A nanobody against a DUF4304 domain-containing protein

An aspartate on a helix, flanked by charged and greasy side chains, marked the site where a nanobody met its target, a DUF4304 domain-containing protein from Erysipelotrichales. All structures and binding effects described here were predicted by computation, and none was measured.

Target sequence: MKKKMSEQERKALQVKLRDLEELYAAGYRFVARNQSGELRAYKRKPYKEINFWFSNGYGQGYAITIRHDMFDMLNWNDQEPAHIKKAIESIRMQLEGNE

Starting nanobody: QVQLQESGGGLVMTGGSLRLSCAVSGRSSDDYAMAWFRQAPGKEREFVSGMGMGGFYTYSADSVKDRFTISRDKTKNTVYLQMNSLKPEDTAVYYCAARGYSDGPGRLRPSNIDYWGQGTQVTVSS

Backbone model:
Amino acid sequence: MKKKMSEQERKALQVKLRDLEELYAAGYRFVARNQSGELRAYKRKPYKEINFWFSNGYGQGYAITIRHDMFDMLNWNDQEPAHIKKAIESIRMQLEGNE
Amino acid sequence: QVQLQESGGGLVMTGGSLRLSCAVSGRSSDDYAMAWFRQAPGKEREFVSGMGMGGFYTYSADSVKDRFTISRDKTKNTVYLQMNSLKPEDTAVYYCAARGYSDGPGRLRPSNIDYWGQGTQVTVSS
Repeated sequence: MKKKMSEQERKALQVKLRDLEELYAAGYRFVARNQSGELRAYKRKPYKEINFWFSNGYGQGYAITIRHDMFDMLNWNDQEPAHIKKAIESIRMQLEGNE
Repeated sequence: QVQLQESGGGLVMTGGSLRLSCAVSGRSSDDYAMAWFRQAPGKEREFVSGMGMGGFYTYSADSVKDRFTISRDKTKNTVYLQMNSLKPEDTAVYYCAARGYSDGPGRLRPSNIDYWGQGTQVTVSS
């Protein structure tokens, strides 16, 4: 039944999923929100510093910025970073549940 | 058929700012991995900044990190490059670029771009 999720909502999730899959294929595994509100993606698990998350090798070659609303639930008080793989799986389940 | 038209280039003093625009026509910019490249005299064309096809992430070369920001306005079908804290070494022709798919950050090269704009000159003077 297609009416459980609008076509616009379904399209938006598919676009988000594509971007997350691109990051995962490029080796990114984690996302965390800095004290400033900025979201960043990391290949290696980051850890909290005084006011930002740090990971060895972050930014080598390219600085990756995540649009703030991709992970609305993440905030500076979190003690662990989010996993990109889990986000991908969650979106896939949403899309399958509304076919 | 997609067409890319840059604008907003010009002469600016060191430390100044410019915003470049890339009007996309013929197709939606959402169908492409959009990016900016630049070419200084006597040098090869180099990557500056790009975005994922969905626009949920952006990435920039280390040389322009924290100074340049790529963005997209879907309503206007236009891609921007906000350039702050400009330096003389930023002097170049800036090109809008589009590729029909994305392999993720760091994979765009001049040889794999499908469509180019004509370029806009940016000159940063002392």

Numbering runs sequentially along each chain. The aspartate, target Asp19, accepted hydrogen bonds from the binder's CDR2 backbone at Gly54, Gly55 and Phe56. Binder Thr58 and Ser60 paired their backbones with target Thr65 and Ala63, while Pro105 in CDR3 rested on target Leu23, Tyr28 and Ile64. This design began as the current lead, and each variant changed the binder alone.

Gly52 to His with Asp103 to Tyr had a strongly detrimental predicted effect on affinity. Gly52 in CDR2 had grazed target Asp19 and Glu22, and Asp103 in CDR3 had grazed Glu22 and Ala26. No reliable complex emerged, perhaps because the rings lacked room.

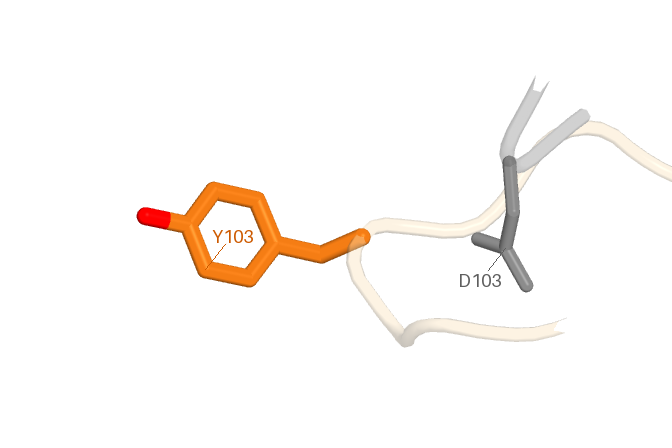
Asp103 to Tyr on the earlier pose, old side chain gray and new orange, with no target residue (blue in other close-ups) near enough to draw. Here and below, any dashes link polar atoms that lie close in one sampled model; a bond that most other predictions lack is treated as absent in the text.

Relative to the current lead, Gly55 to Arg with Asp103 to Gly was predicted to disfavor complex formation greatly. The binding mode became uncertain. Arginine might have paired with target Asp19, but Gly55 already bonded to it through a backbone whose shape may require glycine.

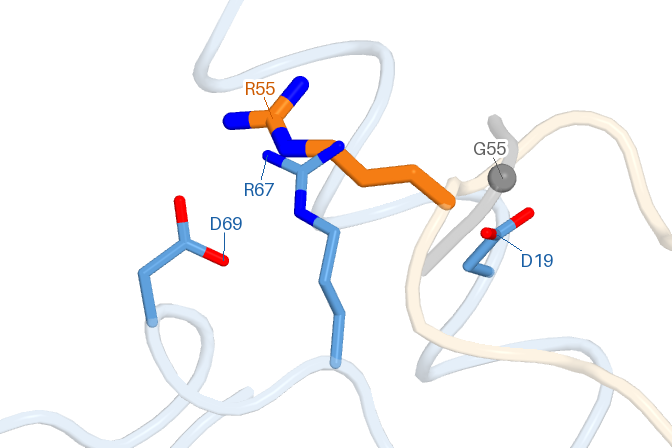
Gly55 to Arg on the earlier pose, beside target Asp19, Arg67 and Asp69.

With Tyr57 to Pro and Gly104 to Ser, predicted affinity was severely compromised, and no dependable placement was found. Tyr57 had lain against target Asp19 and Leu23 and hydrogen-bonded to Glu22, which Gly104 only brushed. Proline removes the aromatic ring and restricts the backbone, and either could have hurt.

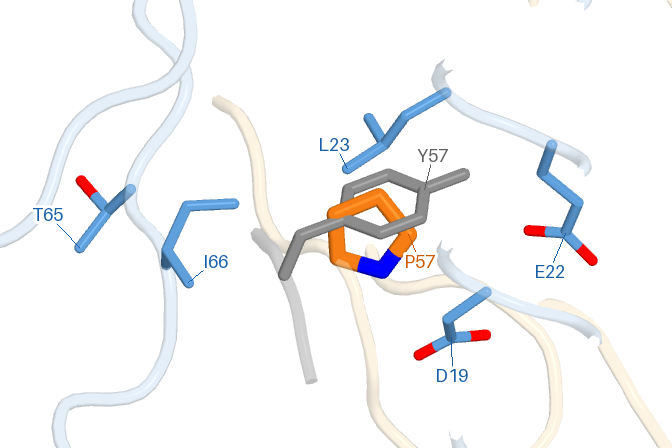
Tyr57 to Pro on the earlier pose, near target Asp19, Glu22 and Leu23.

Computed binding strength for Gly52 to Lys with Gly54 to Ala was far below the current lead's. The model could not settle on a complex. Despite the acidic target residues near lysine, added side chains may have distorted the turn through which Gly54 bonded to Asp19.

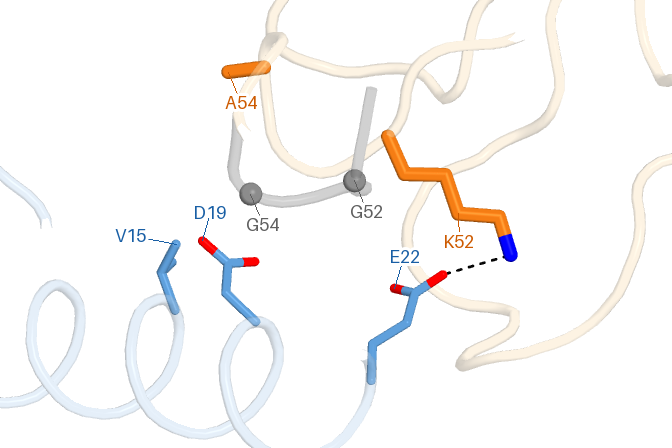
Gly52 to Lys and Gly54 to Ala, with target Val15, Asp19 and Glu22.

Carrying Phe56 to Trp and Tyr57 to Lys, the binder was expected to underperform the current lead badly. Phe56 had nestled among target Val15, Lys16, Asp19, Arg67 and Met70, also pairing its backbone with Arg67. Enlarging this ring and removing its neighbor left no credible pose.

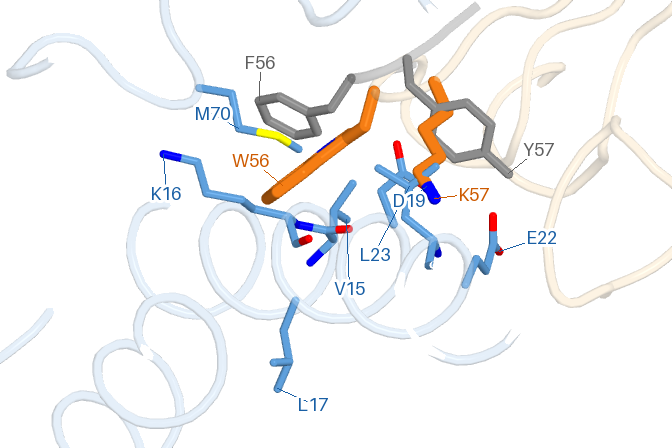
Phe56 to Trp and Tyr57 to Lys on the earlier pose, near target Lys16, Asp19, Glu22 and Met70.

With Gly55 to Phe and Gly106 to Thr, predicted binding weakened sharply, and the arrangement was unresolved. Gly106 in CDR3 had only skimmed target Tyr62, so suspicion fell more on the glycine bonded to Asp19.

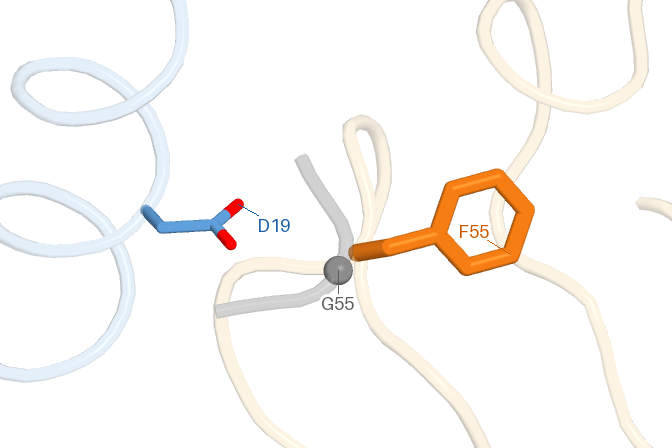
Gly55 to Phe on the earlier pose, beside target Asp19.

The modelled effect of Gly104 to Ser with Gly106 to Ala was highly detrimental. These glycines had made only glancing contact with target Glu22 and Tyr62, which did not explain the absence of a trustworthy complex. CDR3 may have needed their flexibility.

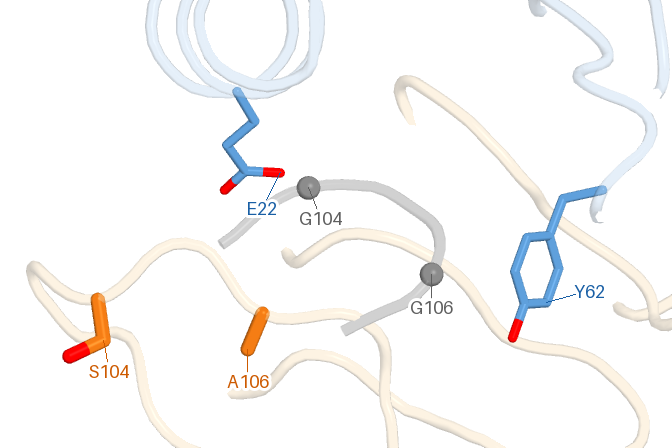
Gly104 to Ser and Gly106 to Ala on the earlier pose, near target Glu22 and Tyr62.

Phe56 to His with Tyr57 to Met seemed, in the prediction, to disfavor the complex strongly. No firm pose remained. A smaller, polar ring and a flexible chain probably covered the surface from target Met70 to Leu23 less well.

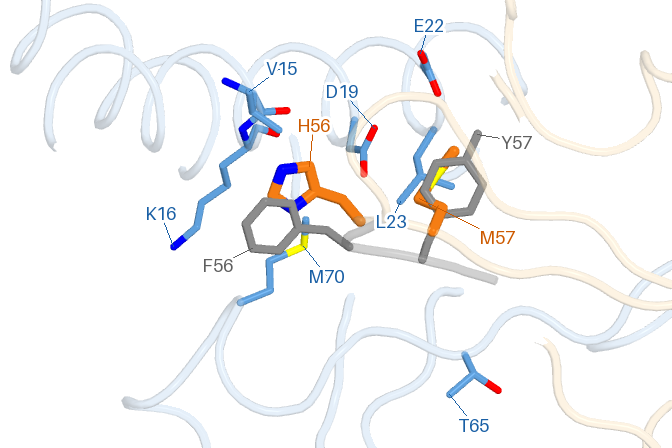
Phe56 to His and Tyr57 to Met on the earlier pose, near target Asp19, Leu23 and Met70.

With Tyr57 to Phe and Ser102 to Glu, predicted affinity improved, and this variant became the current lead. Both positions gave up hydrogen bonds to target Glu22. Phe57 packed against Asp19, Glu22, Leu23 and Ile64, a partly greasy patch that plausibly suited a ring without a hydroxyl, while Glu102 in CDR3 merely brushed Arg18.

The pose also shifted. Binder Asp31 gained a salt bridge to target Lys11, Met53 reached Val15, and Phe56 traded Val15 for Asp69. Binder Phe47 left target Tyr62, and Thr58 lost its pairing with Thr65. Neither change could be credited alone.

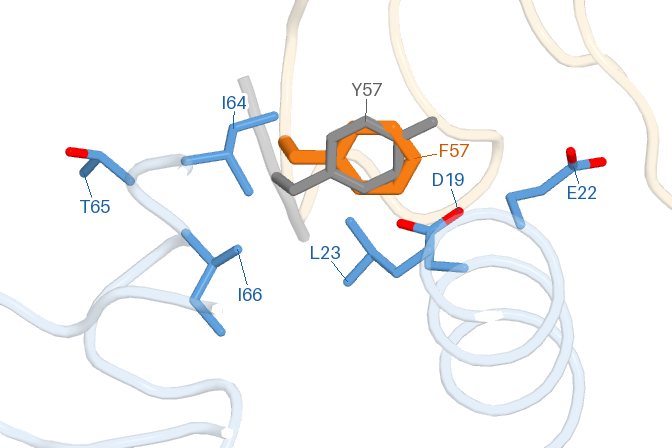
Tyr57 to Phe, among target Asp19, Glu22, Leu23 and Ile64.

Binding strength for Phe56 to Trp with Phe57 to Tyr was predicted to be much lower than the current lead's. Trp56 kept the same partners, and Tyr57 regained the bond to target Glu22 but left Ile64. The pose moved, parting binder Asp31 from Lys11 and Met53 from Val15. The restored hydrogen bond apparently did not compensate.

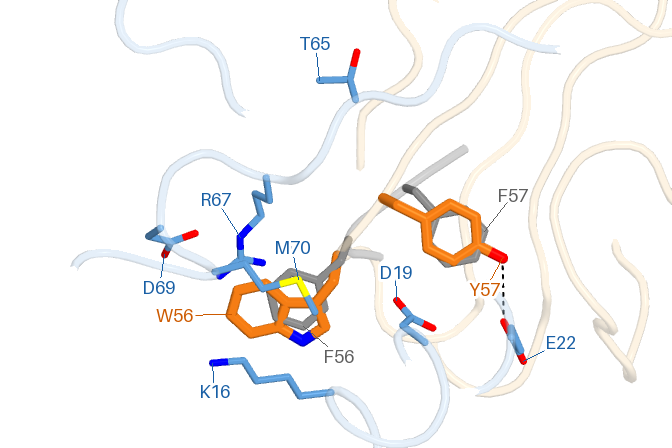
Phe56 to Trp and Phe57 to Tyr, with target Lys16, Asp19, Glu22 and Met70.

A binder with Tyr101 to Gln and Gly104 to Trp was expected to fall far short of the current lead. Both CDR3 residues had made backbone hydrogen bonds to target Arg18, and Tyr101 had also leaned on it. No convincing complex formed, possibly through lost packing or added bulk.

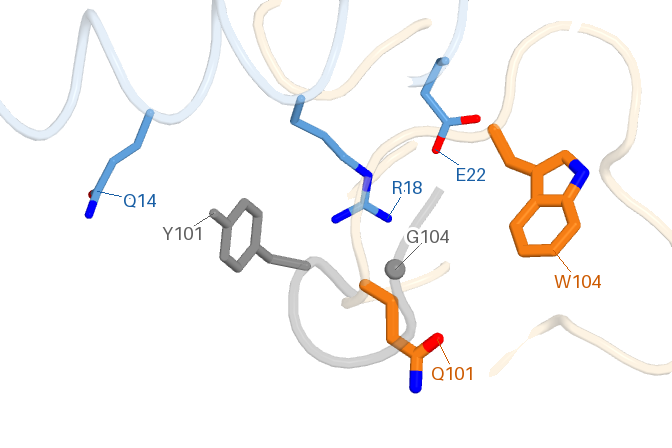
Tyr101 to Gln and Gly104 to Trp on the earlier pose, near target Gln14, Arg18 and Glu22.

With Tyr101 to Glu and Gly104 to Tyr, modelled binding weakened greatly. Neither new residue held a lasting contact, although glutamate could in principle pair with target Arg18. Binder Gly106 also lost a backbone bond to Glu22, suggesting that the loop had pulled away.

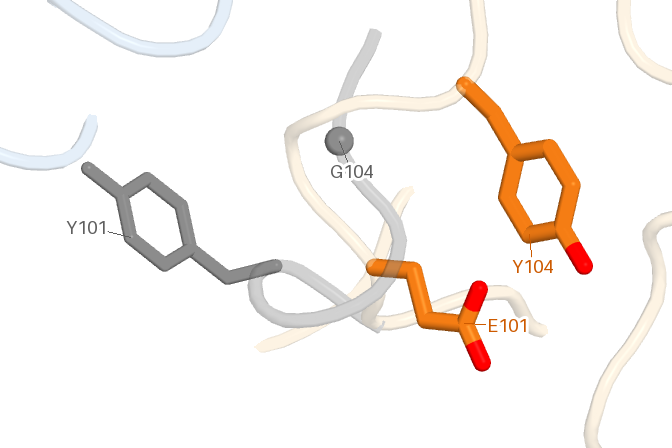
Tyr101 to Glu and Gly104 to Tyr, with the old binder laid on the new pose and no target residue near enough to draw.

The predicted effect of Phe56 to Tyr with Gly106 to Arg was beneficial, and both were carried into the new current lead. Tyr56 retained the packing on target Lys16, Asp19, Arg67, Asp69 and Met70 and the backbone bonds. Arg106 only grazed Glu22, giving up the glycine's hydrogen bond.

Meanwhile, binder Arg99 left the like-charged target Arg18 for a salt bridge with Glu22, and Gly100 and Tyr101 lost backbone bonds to Arg18. Better charge pairing may explain the gain, though neither change was tested alone.

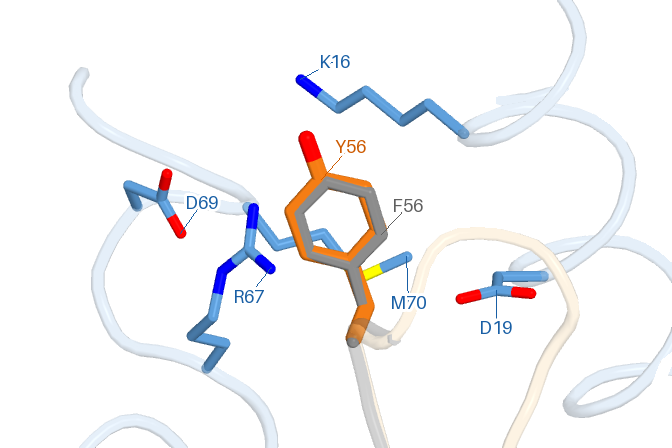
Phe56 to Tyr, among target Lys16, Asp19, Arg67, Asp69 and Met70.

Relative to the current lead, Gly54 to Leu with Tyr56 to Leu was computed to disfavor binding heavily. No pose could be trusted. The pair may have crowded the turn at target Asp19 while removing the flat ring beside Met70.

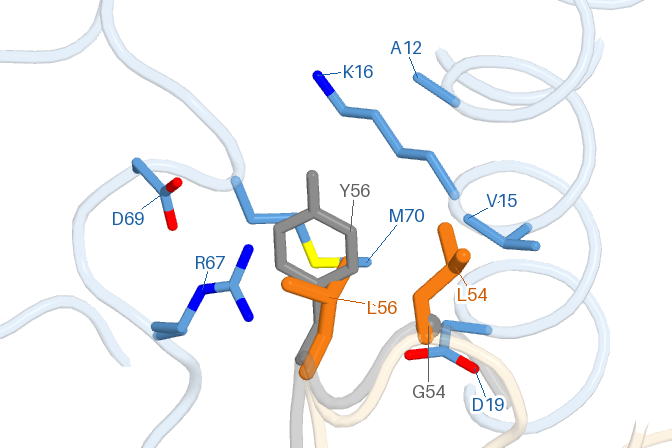
Gly54 to Leu and Tyr56 to Leu on the earlier pose, near target Val15, Asp19 and Met70.

With Asp31 to Trp and Arg99 to Phe, predicted affinity was compromised. Salt bridges to target Lys11 and Glu22 disappeared. Trp31 in CDR1 settled on Gln14 and Val15, but Phe99 found no stable partner, so the new packing seemingly fell short of replacing the charge pairs.

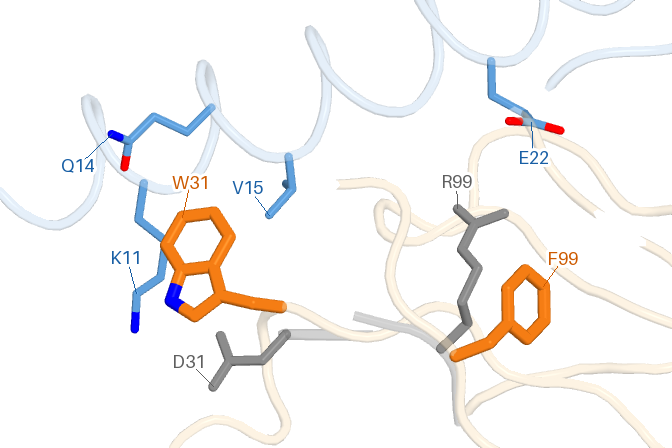
Asp31 to Trp and Arg99 to Phe, with target Lys11, Gln14, Val15 and Glu22.

Expected binding strength for Tyr56 to Phe with Phe57 to Pro was far lower than the current lead's, with no well-defined complex. Phe56 had served in earlier leads, making proline, which removed the ring on target Leu23 and Ile64, the likelier cause.

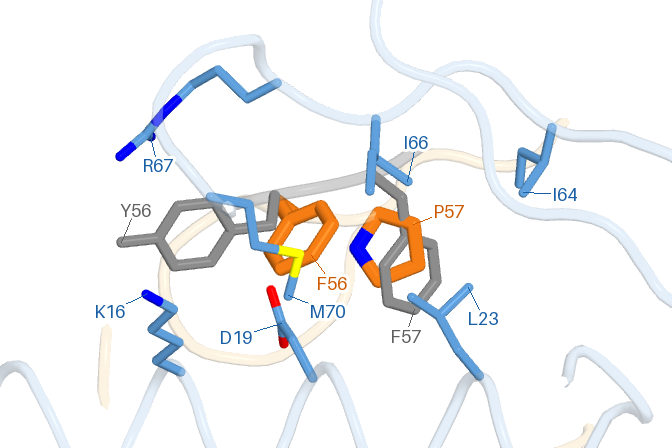
Tyr56 to Phe and Phe57 to Pro on the earlier pose, near target Asp19, Leu23, Ile64 and Met70.

With Tyr56 to Met and Thr58 to Ile included, the binder was predicted to trail the current lead widely. Met56 kept the backbone bonds and still touched target Asp19 and Met70, but exchanged Lys16, Arg67 and Asp69 packing for Leu20 and Ile66. Ile58, like threonine, hardly reached Ile64. Binder Gly54 gained a backbone bond to Arg67, while Met53 left Val15. A flexible chain was probably a poor substitute for the ring.

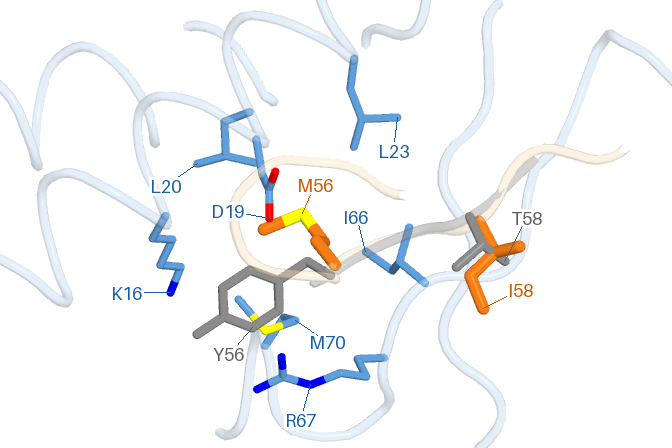
Tyr56 to Met and Thr58 to Ile, with target Asp19, Leu20, Ile66 and Met70.

With Gly54 to Lys and Tyr56 to Leu, predicted binding weakened drastically, and the placement was again uncertain. A positive charge near target Asp19 evidently did not offset altering the glycine turn and losing the ring.

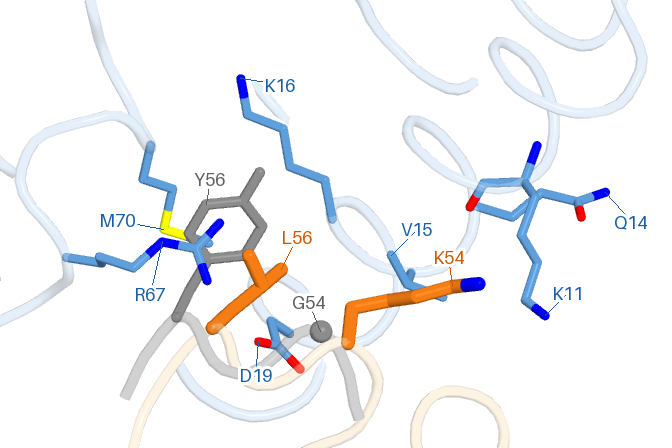
Gly54 to Lys and Tyr56 to Leu on the earlier pose, near target Lys16, Asp19 and Met70.

The computed effect of Asp30 to Gly with Tyr56 to Val was strongly detrimental, leaving no reliable complex. Asp30 in CDR1 had formed a salt bridge with target Lys11, and valine was probably too short to span Lys16 to Met70.

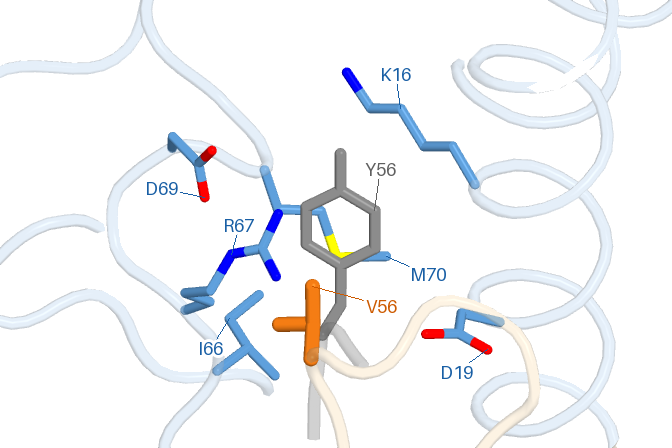
Tyr56 to Val on the earlier pose, near target Lys16, Asp19, Arg67 and Met70.

The best design therefore carried Phe56 to Tyr, Tyr57 to Phe, Ser102 to Glu and Gly106 to Arg. It was predicted to bind far better than the start, with a confidently modelled interface.

Final nanobody: QVQLQESGGGLVMTGGSLRLSCAVSGRSSDDYAMAWFRQAPGKEREFVSGMGMGGYFTYSADSVKDRFTISRDKTKNTVYLQMNSLKPEDTAVYYCAARGYEDGPRRLRPSNIDYWGQGTQVTVSS

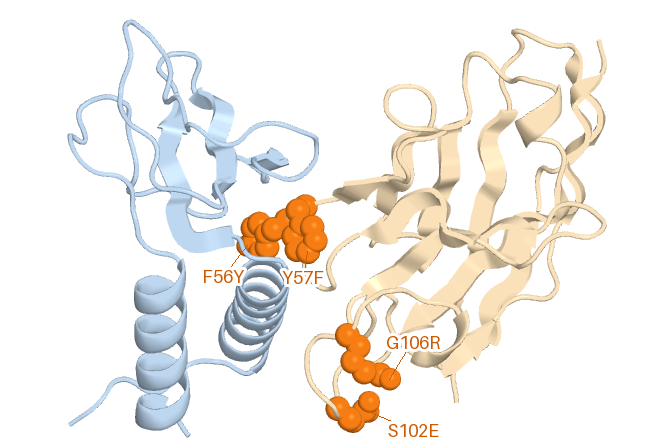
The final complex, target pale blue and binder pale orange, with changed side chains as orange spheres.

For this target, the predictions favor a CDR2 backbone that bonds to Asp19 from binder positions 53 to 56, with glycines retained at 52, 54 and 55. They favor Met53 on target Val15 and Arg18, tyrosine or phenylalanine at 56 between Lys16 and Met70, and phenylalanine at 57 on Leu23 and Ile64. Around that core, they favor binder Asp30 and Asp31 facing Lys11, Arg99 facing Glu22, Tyr101 against Arg18 and Glu21, and Pro105 on Glu22 and Ala25. They disfavor replacing the CDR2 glycines or Gly104, putting tryptophan, histidine or aliphatic chains at 56, placing proline at 57, and trading salt bridges for bulk. Because changes came in pairs, each preference remains an inference.